# Side-chain substitutions in a minibinder for a PTS EIIA domain

The target is a PTS EIIA type-1 domain-containing protein from Bacilli, and the sequence used may be a single domain of it. Its binding site combines nonpolar side chains, acidic groups and exposed backbone, and faces helices 2 and 3 of a 75-residue minibinder. All structures and outcomes here are model predictions, not experimental results.

Target sequence: MSIFRRKQKINDDKLYAPATGSLISLEDVSDSVFAQKLMGDGFGFKPTTGNIYSPVSGTVTLVASTKHALGFTMDNGLEVLLHMGVDTVELNGAPFDINIKKGARVRGGELLGTMNLAQVSEAKLDDVLIVVITNTSDQLDQLTLPEPQVFDGGTELGSGTAKGEN

Starting binder: MIEELKKLDKKNVDKYKKIIENALKQAEKFLEDGKLTPESAKKALKRLFDHLGVPPEVFLVAVEKVIKKYKEKNQ

The two are predicted to dock like this:
């Protein structure tokens, strides 16, 4: 059949490694807004290579003008932000080669583009990836994450379930 | 609530509407729970808006509204 089956409902609650690298606790992210969960519950991820993968299956709802952040709505209704680096908005898009568009459907683990880790390091900024569920208080039922460890980019690492509603 | 912010910068507020709404709600909850003070909430919201690249006049109004609501509950 066809690629059109990607647009059928796939209730995929799984979370995927946004890069090859190491999962870290959200509390250990270097920025207090994220670490204190003001933006919601989630995780940090220290990349070792610059390939960036979708952390969820769903629809792209936000592409920052400087490409440092991507927003998604999972099919279960959780709203997820992938924020790439700390203060990387200041780099005006230079490290990012991200061509995905608002409205696109993505599968968890799908390659989205690249982040130039050397450029972020040269700017003396932290290249940590931050994945947060921005509607945590309203919609998050359970976030399941393993202990911090290494993952290959695009592989499953956990799950986020939504509070059930029609 | 968000409608007042749109008057200052409609384009950016519309773009980040859901993120802003959720974060302001969370900041109100953290103030109520004692996890933030008015001073630390102002700092946290500034960092949020800096991450989004939204002009400072927008975050100042947002901060004022969140802190005003908190003070009204604590009088």
């Amino acid at each position: 059949m066809s690629i059109f089956r990607r647009k059928q409902k796939i209730n995929d609650d799984k979370l995927y490694a946004p890069a090859t690298g190491s999962l870290i606790s959200l509390e250990d992210v270097s920025d207090s807004v994220f670490a204190q969960k003001l933006m919601g519950d989630g995780f940090g991820f220290k990349p070792t290579t610059g390939n960036i993968y979708s952390p969820v299956s769903g629809t792209v709802t936000l592409v920052a003008s400087t490409k440092h952040a991507l927003g998604f709505t999972m099919d279960n209704g959780l709203e997820v932000l992938l924020h790439m680096g700390v203060d990387t908005v200041e780099l005006n898009g230079a490290p990012f080669d991200i061509n995905i568009k608002k409205g696109a459907r993505v599968r968890g683990g799908e390659l989205l583009g690249t982040m130039n880790l050397a450029q972020v390091s040269e700017a003396k900024l932290d290249d940590v990836l931050i994945v947060v569920i921005t509607n945590t208080s309203d919609q998050l039922d359970q976030l399941t994450l393993p202990e911090p460890q290494v993952f290959d980019g695009g592989t499953e690492l956990g799950s986020g379930t939504a509070k059930g509603e029609n | 609530m968000i409608e007042e912010l749109k008057k200052l910068d409609k384009k950016n507020v519309d773009k980040y509407k859901k993120i802003i709404e959720n974060a302001l709600k969370q900041a109100e909850k953290f103030l109520e729970d004692g996890k933030l003070t008015p001073e630390s909430a102002k700092k946290a919201l500034k960092r949020l808006f800096d991450h989004l690249g939204v002009p400072p006049e927008v975050f100042l109004v947002a901060v004022e509204k969140v802190i005003k609501k908190y003070k009204e509950k604590n009088q």

Each mutant is built from and compared with the working design, the best binder up to that point. Substitutions are always in the binder.

## Contacts along helices 2 and 3

The first mutant changes isoleucine 19 to leucine and arginine 47 to tyrosine. Ile19 grazes target Met39, Leu62 and Leu81, while Arg47 forms salt bridges with target Asp31 and Asp87 and rests on Val33. The pair is expected to weaken the complex greatly, and no reliable pose emerges. Losing the charge between two carboxylates is a plausible cause.

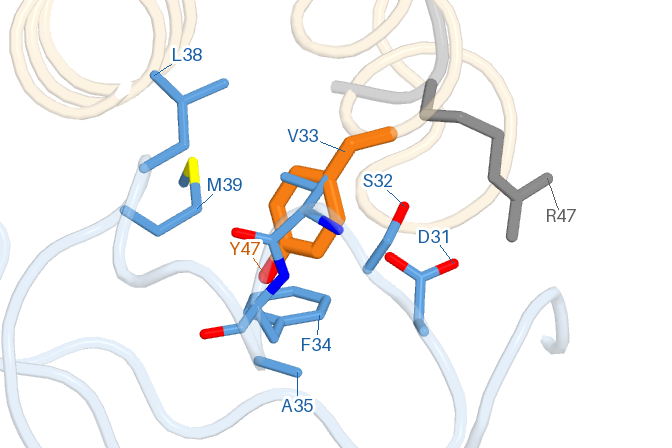
Arginine 47 to tyrosine, overlaid on the earlier pose near target Asp31 and Val33, with the old side chain gray, the new one orange and target residues blue. The close-ups each come from a single predicted structure, whose polar contacts are dashed; the discussion ignores those that don't recur across predictions.

The next mutant combines isoleucine 19 to histidine, asparagine 22 to lysine, alanine 27 to leucine and phenylalanine 30 to histidine. Asn22 hydrogen-bonds to the backbone of target Thr134, Ala27 brushes target Leu38, and Phe30 lies against target Lys37 and Leu38. With these applied, predicted binding falls steeply, and the model cannot place the binder with confidence. A polar ring at 19 may suit its nonpolar surroundings poorly.

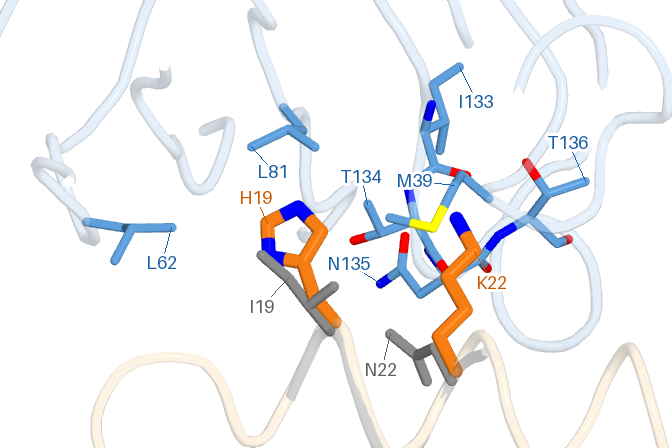
Asparagine 22 to lysine and isoleucine 19 to histidine, overlaid on the earlier pose near target Leu81 and Thr134.

Another mutant changes lysine 15 to leucine, asparagine 22 to serine, lysine 25 to tyrosine and histidine 51 to valine. Lys15 contacts target Leu62, Val63 and Ala64, and Lys25 pairs with target Asp138. His51 hydrogen-bonds to target Asp31 and packs against Phe34. The model reports severely impaired binding, without a dependable pose. Several polar contacts are removed together, so blame cannot be assigned.

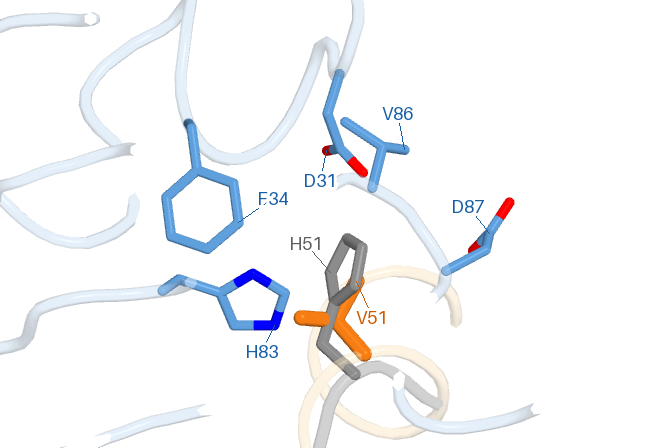
Histidine 51 to valine, with target Asp31, Phe34 and His83.

Lysine 15 to arginine, beside target Leu62, is paired with asparagine 22 to valine, beside target Thr134 and Asn135. Introduced together, they give a badly compromised predicted affinity and an uncertain pose. Arginine keeps the charge, whereas valine cannot replace the amide's hydrogen bond, making position 22 the likelier cause.

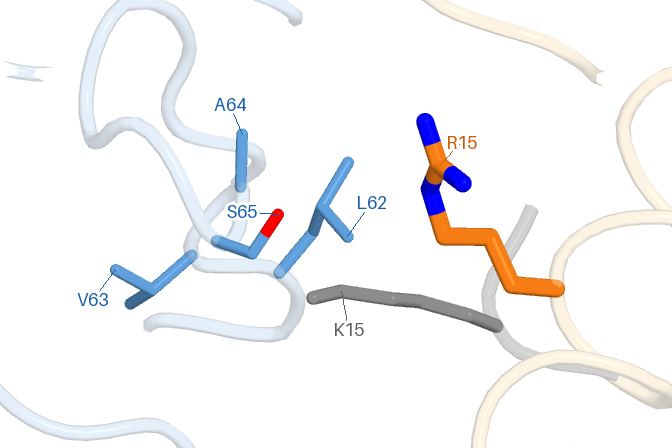
Lysine 15 to arginine, overlaid on the earlier pose along target Leu62 to Ser65.

## The surface around target Leu38 and Met39

Lysine 18 to serine accompanies glutamine 26 to asparagine. Lys18 forms a salt bridge with target Glu79, and Gln26 bonds to the backbone of target Lys37 while resting on Leu38. These substitutions are expected to strengthen the complex, and the mutant becomes the working design. Ser18 hydrogen-bonds to target Glu79, and Asn26 to target Ser137 and the Leu38 backbone. The shorter amide may fit this loop better, though either substitution could be responsible.

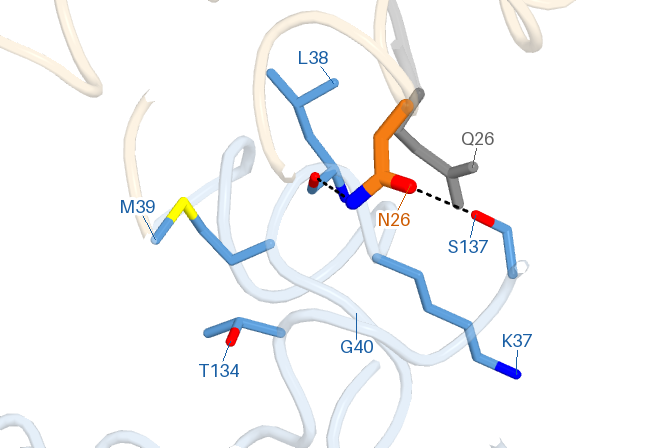
Glutamine 26 to asparagine, with target Lys37, Leu38 and Ser137.

Phenylalanine 30 to asparagine and arginine 47 to glutamate replace the ring on target Lys37 and Leu38 and the partner of target Asp31 and Asp87. If both are applied, modelled binding drops sharply, leaving no trustworthy pose. A carboxylate facing two aspartates is probably repelled.

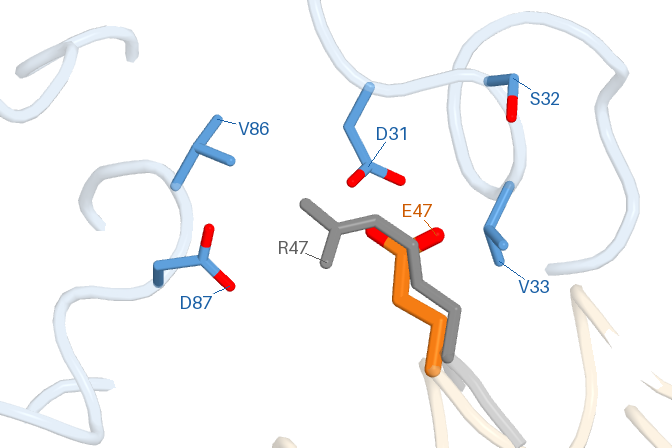
Arginine 47 to glutamate, overlaid on the earlier pose near target Asp31 and Asp87.

Isoleucine 19 to valine is combined with leucine 48 to isoleucine. Ile19 makes only marginal contact, and Leu48 packs against target Met39. The model reports improved binding, and both are carried forward. Val19 remains marginal, but Ile48 reaches target Val33 and Leu38 as well as Met39, suggesting that its branching suits this nonpolar patch. Binder Tyr16 and Asn26 also gain hydrogen bonds to the backbone of target Ser65 and Thr134, respectively.

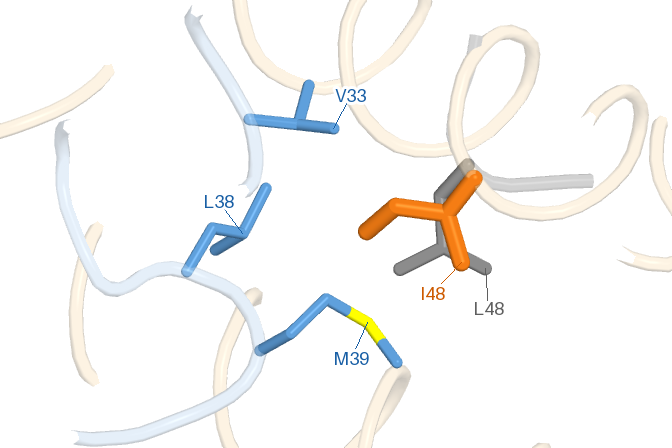
Leucine 48 to isoleucine, with target Val33, Leu38 and Met39.

## Target Asp31 and the flanking loops

The next mutant changes tyrosine 16 to phenylalanine and histidine 51 to serine. Tyr16 lies on target Leu62 and Ala64 and bonds to the Ser65 backbone, while His51 contacts target Asp31, Phe34, His68 and His83. The computed affinity is heavily compromised. Phe16 retains only target Leu62, and Ser51 only a backbone hydrogen bond to target His68. Serine is probably too short to reach Asp31, and the missing tyrosine hydroxyl may add to the loss.

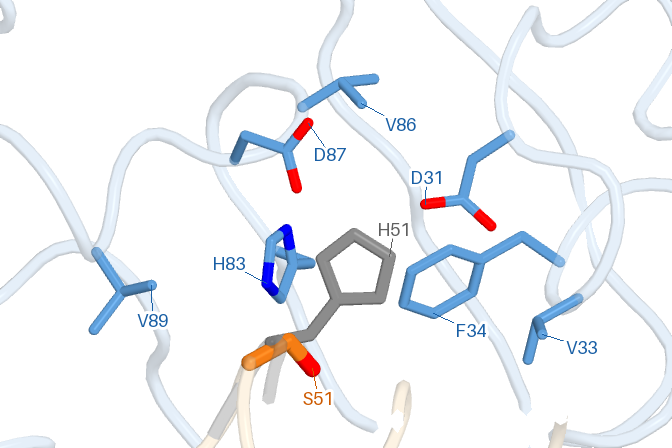
Histidine 51 to serine, with target Asp31, Phe34 and His83.

Phenylalanine 30 to tyrosine, over target Lys37 and Leu38, is paired with arginine 47 to glutamate, at the two target aspartates. This combination is expected to weaken the complex severely. Tyr30 keeps its packing and adds a hydrogen bond to the target Lys37 backbone. Glu47, however, loses both salt bridges and sits close to the like-charged target Asp31, the more probable explanation.

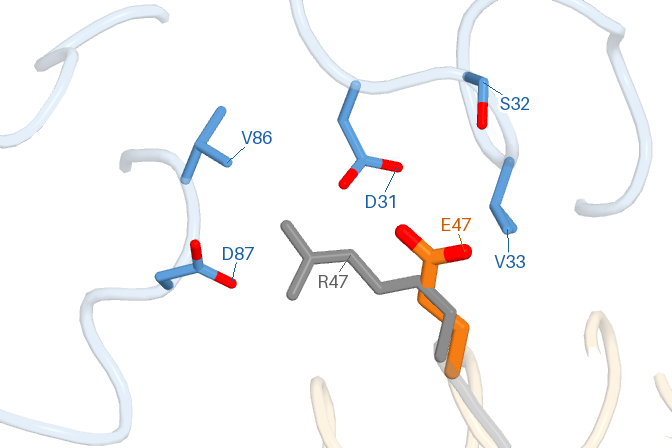
Arginine 47 to glutamate, with target Asp31, Val33 and Asp87.

Asparagine 26 to alanine removes the amide that bonds to the backbone of target Leu38 and Thr134, and histidine 51 to tyrosine enlarges the ring beside target Asp31 and His83. With both applied, predicted binding goes far down and the pose becomes unreliable. Alanine offers no side-chain hydrogen bonds, and tyrosine may be too bulky.

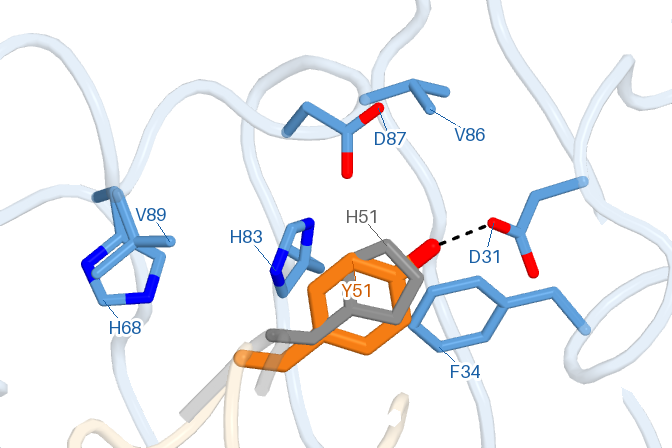
Histidine 51 to tyrosine, with target Asp31, His68 and His83.

Another mutant combines asparagine 26 to leucine, leucine 36 to valine, alanine 44 to phenylalanine and arginine 47 to glycine. Leu36 and Ala44 only skim target Leu38, with Ala44 also near target Val33, while Asn26 and Arg47 hold their polar contacts. The model indicates greatly impaired binding and settles on no pose. Losing both polar anchors could suffice, and glycine may also destabilize helix 3.

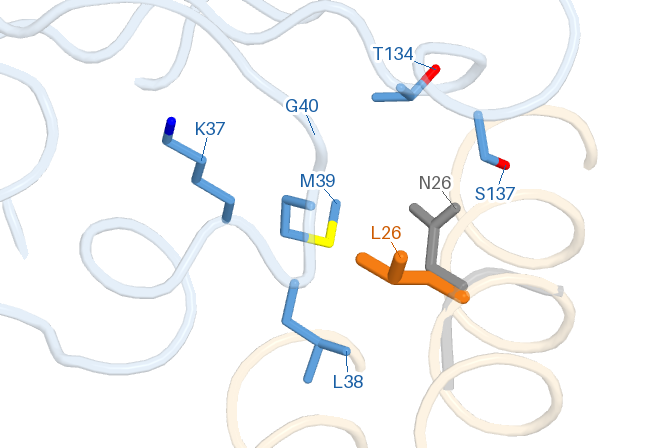
Asparagine 26 to leucine, overlaid on the earlier pose near target Leu38 and Thr134.

Serine 18 to asparagine, asparagine 26 to methionine, leucine 36 to tryptophan and isoleucine 48 to leucine come together. Ser18 bonds to target Glu79, and the other three all border target Leu38. Predicted affinity is deeply compromised, with no credible pose. The nonpolar methionine cannot replace the hydrogen bonds of Asn26, and tryptophan may crowd the binder's loop.

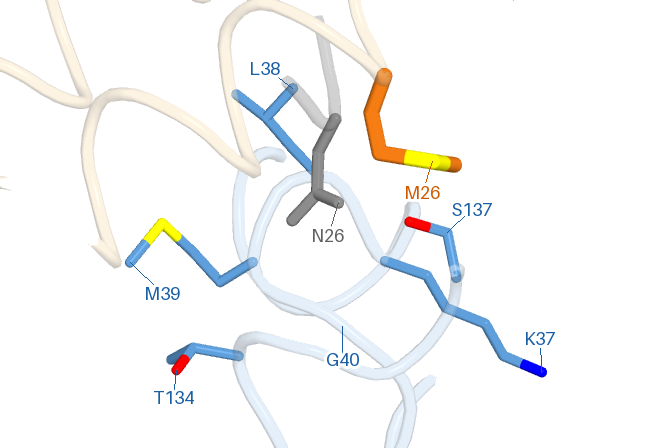
Asparagine 26 to methionine, with target Leu38, Met39 and Thr134.

Alanine 44 to valine, at the edge of target Val33 and Leu38, accompanies arginine 47 to tyrosine, facing target Asp31 and Asp87. The pair is expected to weaken the complex drastically, and the binder's placement is uncertain. Every mutant lacking Arg47 fares this way, which implicates its salt bridges, although none changes it alone.

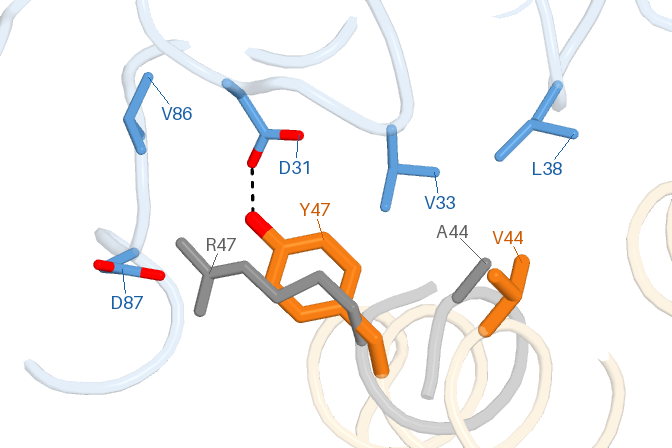
Arginine 47 to tyrosine and alanine 44 to valine, with target Asp31, Val33, Leu38 and Asp87.

The following mutant changes lysine 15 to leucine, alanine 27 to valine, histidine 51 to asparagine and valine 63 to alanine. Lys15 contacts target residues 62 to 65, Ala27 grazes target Leu38, and His51 bonds to target Asp31. Binder Val63 has no lasting target contact. With all four applied, predicted binding goes up, and this becomes the working design.

Asn51 keeps the bond to target Asp31 and makes backbone hydrogen bonds with target His68 and His83, so a compact polar group seems able to replace the ring. Leu15 touches only target Leu62, and Val27 stays marginal. Binder Val19 and Ala23 now pack against target Leu81 and Met39, respectively, while Tyr16 loses its hydrogen bond. The credit cannot be divided among the substitutions.

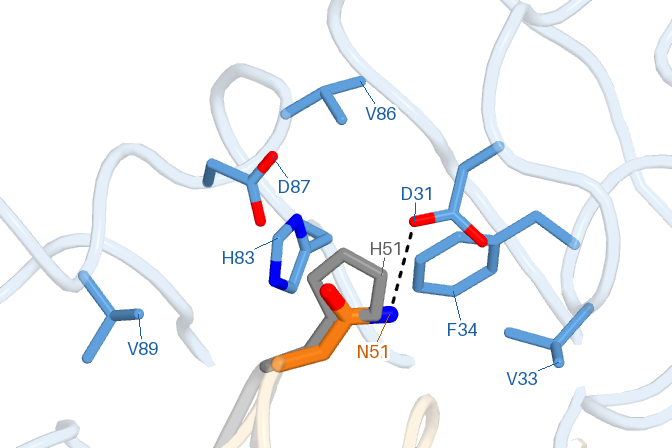
Histidine 51 to asparagine, with target Asp31, Phe34 and His83.

## The interface rim and helix 4

Phenylalanine 30 to aspartate replaces a ring resting on target Leu38, and tyrosine 70 to phenylalanine alters a helix 4 residue with no persistent target contact. The model reports essentially unaltered binding, and the working design stays. Asp30 still touches target Leu38, so an aromatic ring seems dispensable here.

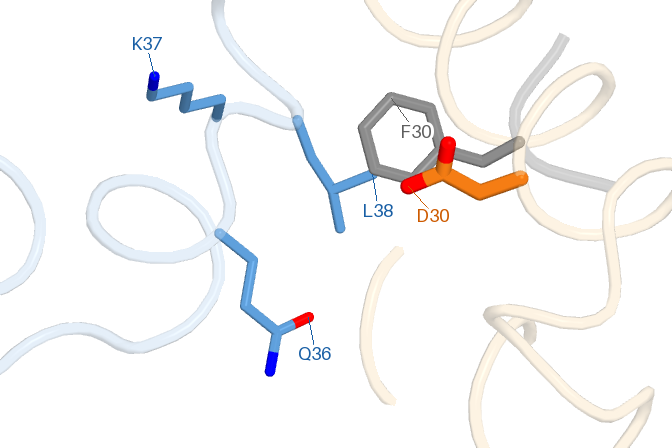
Phenylalanine 30 to aspartate, with target Gln36, Lys37 and Leu38.

Lysine 29 to arginine, just within reach of target Ser137, is paired with phenylalanine 30 to tyrosine, on target Leu38. Predicted affinity is roughly conserved, and neither is adopted. Arg29 remains peripheral, while Tyr30 adds a hydrogen bond to the target Gln36 backbone. Small packing losses at binder Tyr16 and Ala23 may offset that bond.

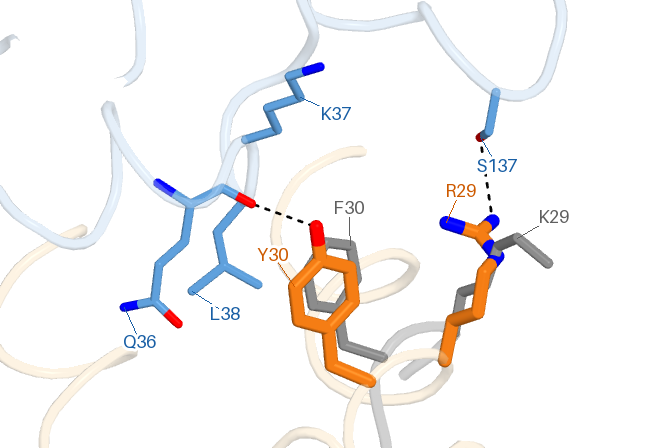
Phenylalanine 30 to tyrosine and lysine 29 to arginine, with target Gln36, Leu38 and Ser137.

Glutamate 57 to glutamine and lysine 65 to leucine alter helix 4 residues that make no sustained contact with the target. They are expected to leave the complex about unchanged and are not kept. The new side chains also stay clear of the target, which probably explains the result.

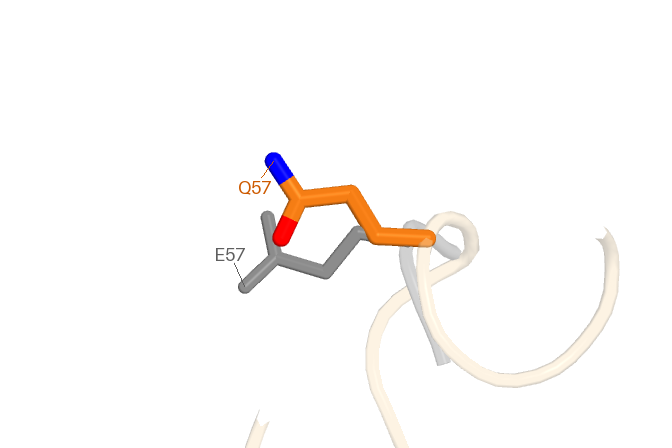
Glutamate 57 to glutamine, with no target residue near enough to draw.

## What the target asks of a binder

The best design carries Leu15, Ser18, Val19, Asn26, Val27, Ile48, Asn51 and Ala63. It is predicted to bind far better than the starting binder, with a confidently modelled interface.

Final binder: MIEELKKLDKKNVDLYKSVIENALKNVEKFLEDGKLTPESAKKALKRIFDNLGVPPEVFLVAAEKVIKKYKEKNQ

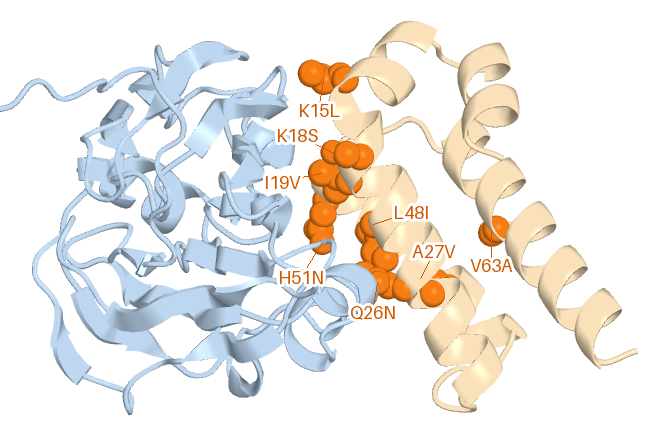
The final complex, with the target pale blue, the binder pale orange and side chains that differ from the start as orange spheres.

The predictions favor polar anchors around a closely fitted nonpolar center, though every mutant combines substitutions and individual roles are inferred. On helix 3, they favor arginine at 47 for target Asp31 and Asp87, and asparagine or histidine at 51 to reach Asp31. On helix 2, they favor asparagine at 22 for target Glu79 and Thr134, and at 26 for the target Leu38 backbone, with Lys25 retained opposite target Asp138. Modest aliphatic side chains supply much of the packing: Leu15 on target Leu62, alongside binder Tyr16, then Val19 on target Leu81, Ala23 on target Met39, and Ile48 on target Val33 and Met39.

The predictions disfavor acidic or neutral residues at 47, nonpolar residues at 26, replacement of Asn22, and serine, valine or tyrosine at 51. The tested changes at 29 and on helix 4 appear tolerated, as do aspartate and tyrosine at 30.